# Tuning a minibinder against a putative CcoH analog

The target is a putative analog of CcoH from Gammaproteobacteria, possibly just one domain of the protein.

Target sequence: MDNQVSLVAEDYYKKGKGINVDLTKINVARELGLNAAVSSAGDTILIKFQKGQLPHFPALTATFTHRTLPDRDFEKLLTADAKGTYRLILDHDVQGPWFVELQPHDQAWMVQGRVTFPTETEVVLLD

Its binding site combined a helical stretch, including V5, V8, Y12 and Y13, with a face of strands bearing T65, F99, E101, Q112 and R114. Neighbouring loops supplied R67, T68, D73, L126 and D127. The binder was a 63-residue design with three helices.

Starting binder: QEERFESREEIIYKIFDIIDELEKNGLNEEKVRKIIKLLERLRGDRRGRMLQRDFIRVIRRNQ

All structures and binding effects here were predicted by computer, and none was measured. Each mutant was built from the current lead, the best design up to that point, and compared with it. Residues belong to the binder unless marked as the target's.

## Helix 3 and the target's strands and loops

The first mutant combined R47N and R57F. R47 had packed against target T65, R67 and P70, hydrogen-bonded to the backbone of target H66 and formed a salt bridge with target D73. R57 had rested on target L126, near the like charge of target R114. The computed call for this pair was that binding went down. No reliable pose emerged, though asparagine plausibly lacked the reach and charge to replace R47.

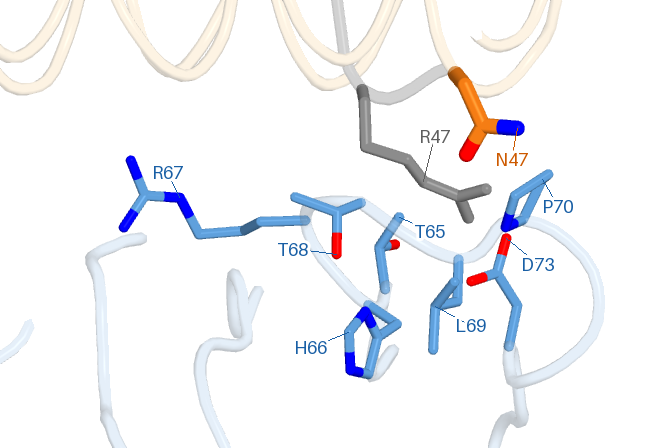
R47N beside target T65, H66, R67, P70 and D73, with the old side chain in gray, the new one in orange and target residues in blue. Throughout, dashed lines are the polar contacts of just the one model drawn; some don't hold up in repeat predictions, and the text doesn't count them.

L51E came with R61A. L51 had packed on target F99, while R61 had paired with target D127. There was reason to expect much weaker binding from this mutant, which could not be placed with confidence. Setting a carboxylate against an aromatic ring and removing a salt bridge could each have been costly.

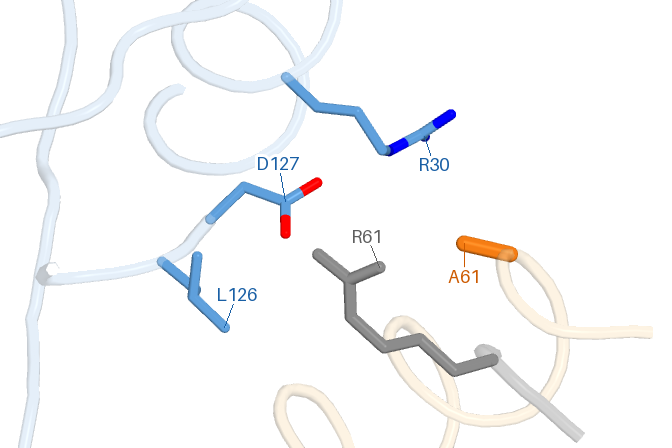
R61A, laid onto the earlier design's pose, with target R30, L126 and D127.

## Helix 1, the following loop and helix 3

F16E replaced a phenylalanine lying against target R67 and R114. With it in place, the target was predicted to be engaged better, and this mutant became the current lead. The glutamate kept that packing and added a salt bridge to target R67, while R46 gained one to target E101. An acid probably suited this positive patch better than the bulky ring had.

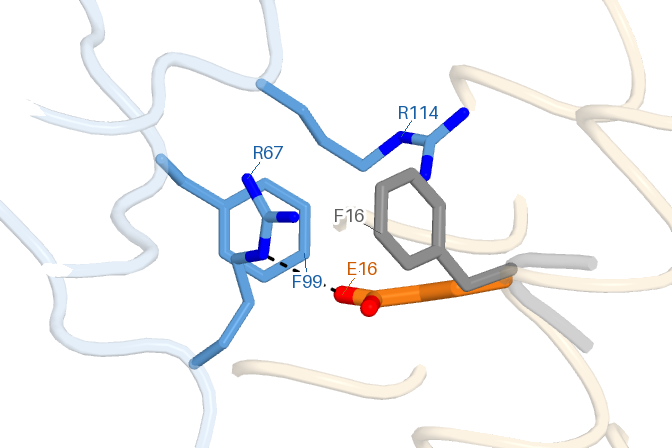
F16E with target R67, F99 and R114.

L27Y changed a loop residue that had touched target V5. It had no real effect on modelled binding and was not kept. The tyrosine leaned on target A9 instead, and R60 traded a hydrogen bond to target Y13 for a salt bridge to target D127. Gains and losses may have cancelled.

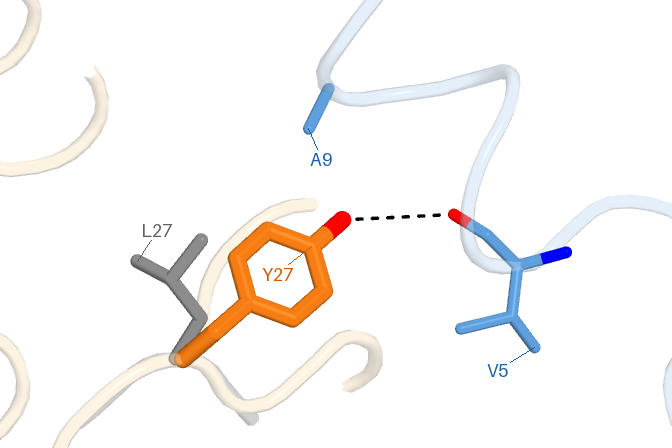
L27Y with target V5 and A9.

M50I and D54E arrived together. M50 had packed on target T65 and F99, its backbone hydrogen-bonded to target Q112. D54 had bonded to the same glutamine and formed a salt bridge with target R114. What the pair did to predicted binding was strengthen it, so both were carried forward. I50 kept the methionine's contacts and also reached target E101, while E54 gave up the hydrogen bond but packed along target R114, salt bridge intact. Either the more rigid hydrophobe or the longer acid could have improved the fit.

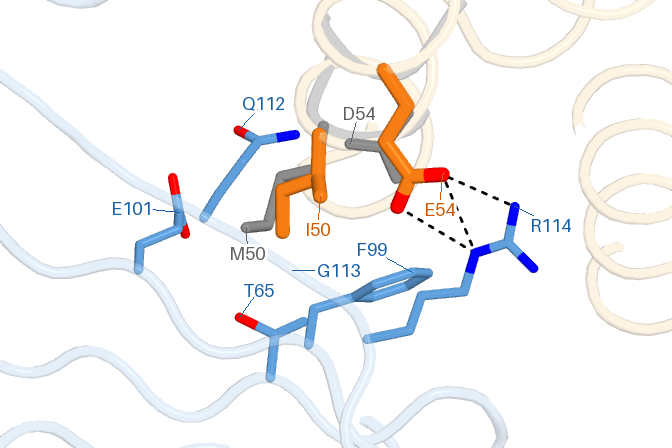
M50I and D54E with target T65, F99, E101, Q112 and R114.

## Helix 2 and the target's helical stretch

K24R altered a residue with no lasting target contact, and its partner I36R replaced an isoleucine resting on target Y12. Here the prediction was that binding fell. Neither arginine held on to the target, the pose shifted, and E29 and R33 came away from target V5 and V8. Losing the hydrophobic contact at position 36 seemed the likelier cause.

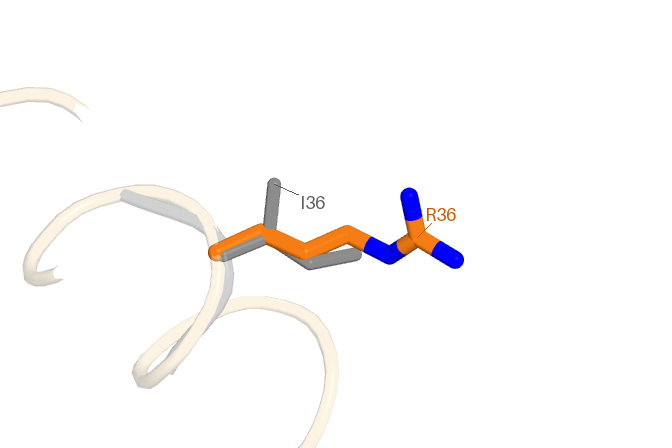
I36R, with the old binder laid onto the new pose and no target residue near enough to draw.

E9S and E29I replaced glutamates that had touched target T68 and V5, respectively. Binding was expected to be neither stronger nor weaker, and the current lead stayed. S9 still met target T68, and I29 covered both target V5 and V8, but R33 left that second valine and I56 left target I19. The added hydrophobic packing may only have offset such losses.

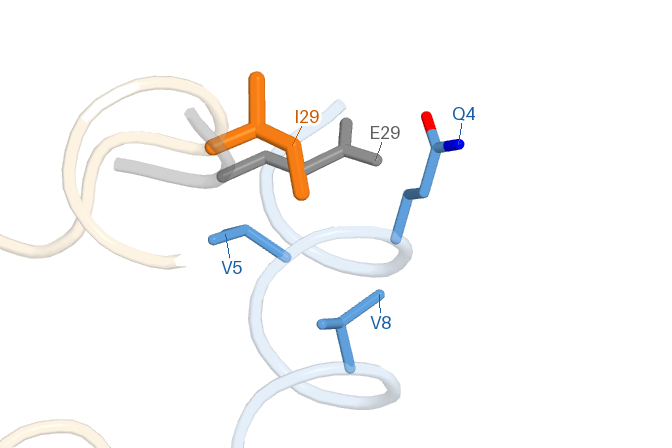
E29I with target Q4, V5 and V8.

I36R returned alongside N28D. I36 had again been sitting on target Y12, whereas N28 had only grazed target V5. With these substitutions, the modelled binder engaged the target less well than the current lead. D28 made no stable contact and R36 merely brushed target V8 and Y12. R49 gained a salt bridge to target D22, but E29 and R33 lost their packing again. The repeat suggested that arginine was a poor match for this hydrophobic surface, although it was never tested alone.

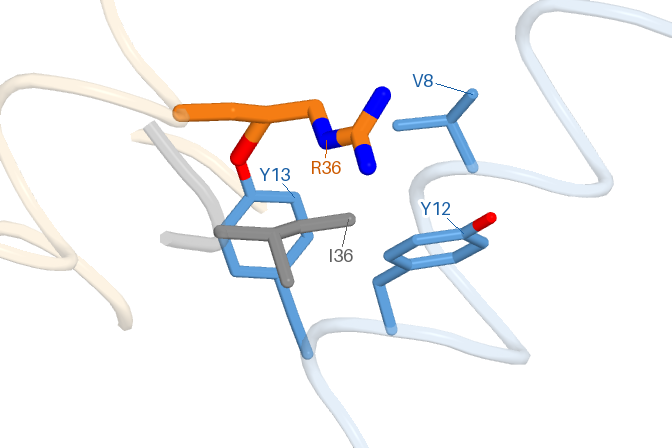
I36R with target V8, Y12 and Y13.

E9N was paired with V32Y, at positions that had contacted target T68 and V8, respectively. The combination weakened predicted binding. N9 kept its contact, but Y32 moved to target V5, and R33 no longer touched target V8. Since serine had seemed tolerable at position 9, the likelier explanation was a ring too large for the valine's place.

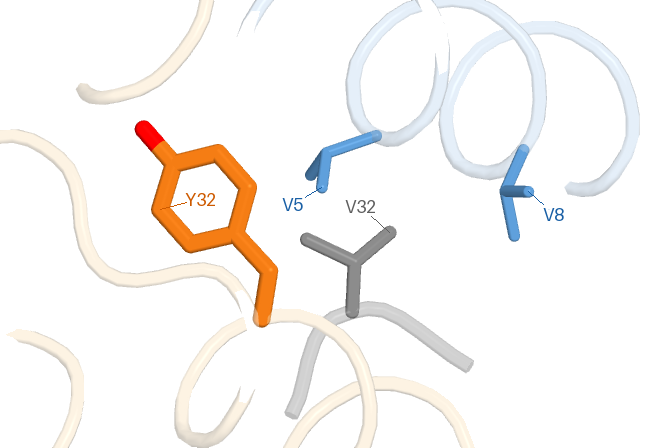
V32Y with target V5 and V8.

## Around the target's arginines and strand face

E16Y replaced the glutamate that had paired with target R67 and packed on target R114, while R57V replaced the arginine on target L126. Their computed effect was to weaken binding greatly. Y16 still touched both arginines but could form no salt bridge, V57 met target D127 instead, and I50 lost its backbone hydrogen bond to target Q112. Both the return of a ring and the shorter side chain at position 57 may have contributed.

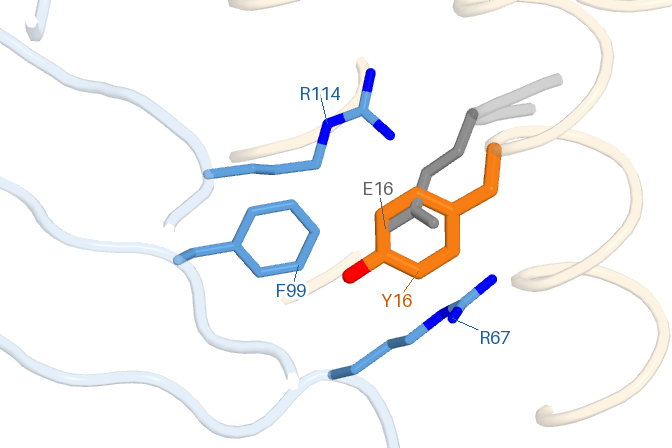
E16Y with target R67, F99 and R114.

I12Y and R43N changed an isoleucine that had packed on target R67 and a loop arginine that had just skimmed target N20. The model's call was that binding dropped sharply. It found no dependable pose, so contacts could not explain the result. Crowding by the larger tyrosine was one possibility.

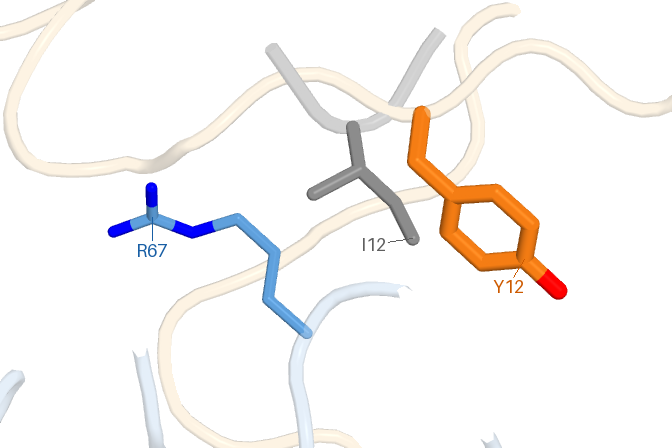
I12Y, laid onto the earlier design's pose, with target R67.

I50V trimmed the side chain that had spanned target T65, F99 and E101. There was reason to expect essentially unchanged binding, and isoleucine was retained. Valine let go of target T65 but kept the rest, including the backbone bond to target Q112. The threonine contact was apparently dispensable at this position.

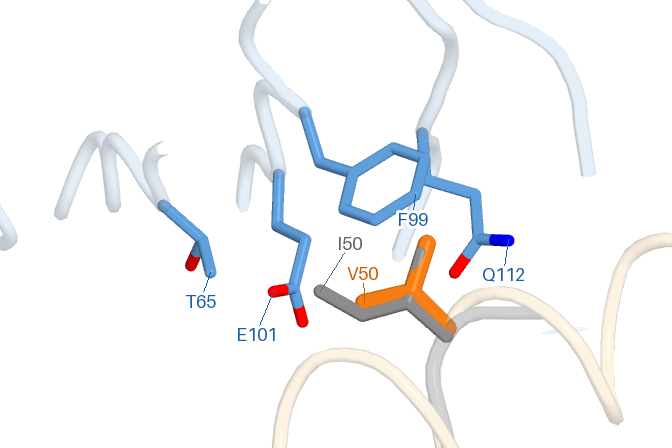
I50V with target T65, F99, E101 and Q112.

R8H came with R47S. R8 had only brushed target P70, but R47 had packed on target T65, P70 and F99 while bonding to target D73 and the H66 backbone. With both in place, predicted engagement was worse than for the current lead. H8 grazed target R67, and S47 kept only target F99. As with the earlier asparagine, a short neutral residue probably could not stand in for R47.

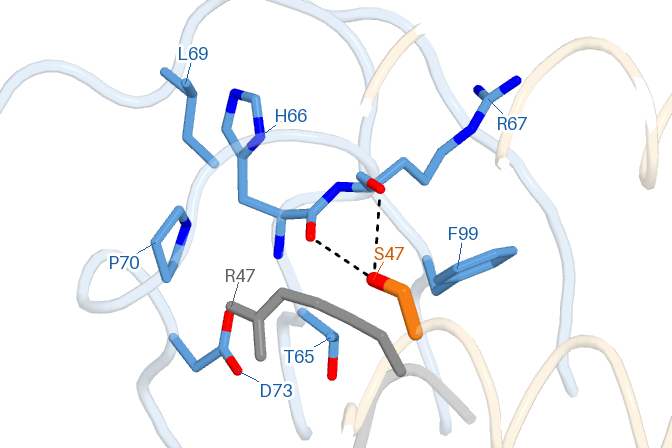
R47S with target T65, H66, P70, D73 and F99.

## The target's tyrosines, R67 and C-terminal tail

F55R and R60K were made together. F55 had packed on target Y12, and R60 had hydrogen-bonded to target Y13 and N27 while lying close to target R30. The pair severely weakened computed binding and left no trustworthy pose. Charge may have been unwelcome in place of the aromatic contact, and lysine offers fewer hydrogen-bonding options than arginine, but the two effects could not be separated.

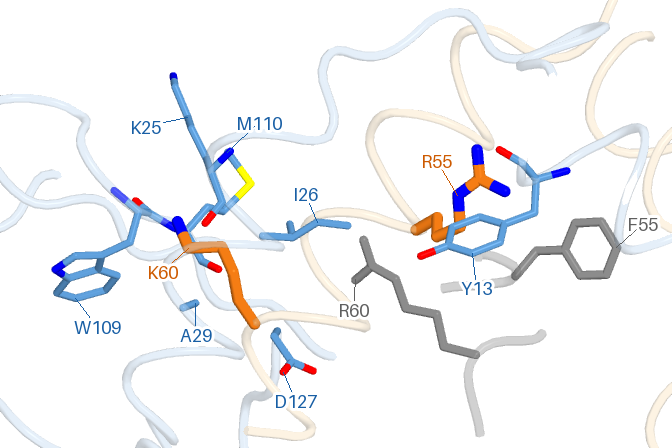
F55R and R60K, laid onto the earlier design's pose, with target Y13, I26, M110 and D127.

E16I replaced the glutamate that had lain on target R67 and R114 and formed a salt bridge with the former. It came with L22I, at a position without steady target contact. What they did to modelled binding was strengthen it, making this mutant the current lead. I16 packed on both arginines, I22 stayed off the target, and R43 settled onto target N20. The salt bridge was evidently not essential. Perhaps a side chain smaller than a ring fitted best against the arginines' aliphatic stems, though L22I might have helped from within the binder.

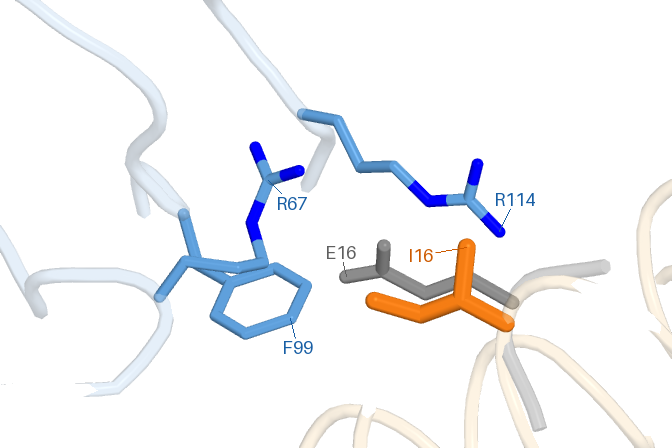
E16I with target R67, F99 and R114.

R46K and R57L replaced arginines that had packed on target T65 and on target L126 and D127, respectively. The prediction was that binding went far down. K46 lost steady contact and L57 moved to target L23. Helix 1 gained salt bridges to target R67 and R114 but lost packing through E9, Y13 and I16. Every mutant with a hydrophobe at position 57 had fared worse, hinting that arginine's length and charge suited the target's acidic tail, although each carried a second substitution.

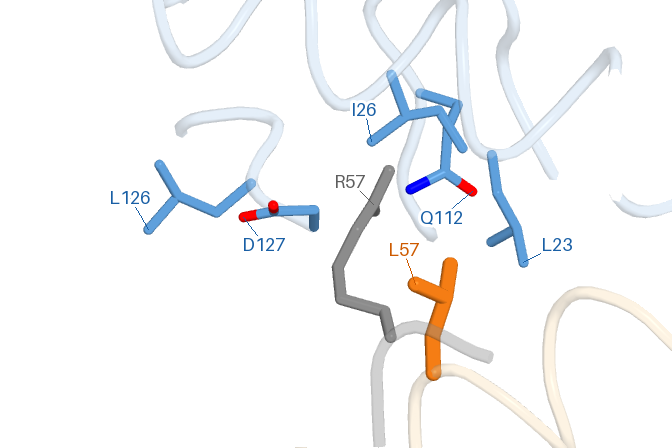
R57L with target L23, I26, Q112, L126 and D127.

## What this target wants from a binder

The best design overall carried F16I, L22I, M50I and D54E relative to the start. It was predicted to bind far better than the starting design, with a confidently modelled interface.

Final binder: QEERFESREEIIYKIIDIIDEIEKNGLNEEKVRKIIKLLERLRGDRRGRILQREFIRVIRRNQ

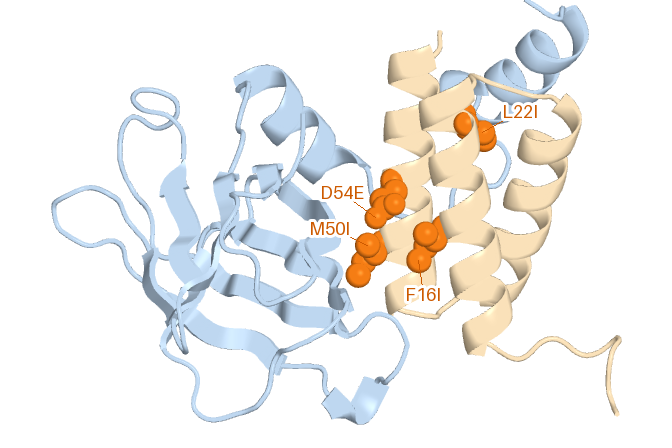
The final complex, with the target in pale blue, the binder in pale orange and side chains that differ from the start as orange spheres.

The predictions favored an interface carried mainly by helix 3. On the target's strands, that meant isoleucine or valine at position 50 and leucine at 51 against target F99, with glutamate at 54 facing target R114. They favored keeping R47 for target D73 and the H66 backbone, R57 for target L126 and D127, and R60 for target Y13 and N27. Q52, R53 and I56 also made extensive contacts but were never varied.

Along the target's helical stretch, the models preferred hydrophobic side chains: V32 against target V8, and I36 and F55 against target Y12. Beside target R67 and R114, they favored isoleucine at position 16, with glutamate also ahead of phenylalanine. Positions 27 and 29 looked more forgiving.

The predictions argued against charge at positions 36, 51 and 55, aromatic rings at 12, 16 and 32, short neutral residues at 47, and hydrophobes at 57. Most of these preferences came from paired substitutions, so the role of any single one remained an inference.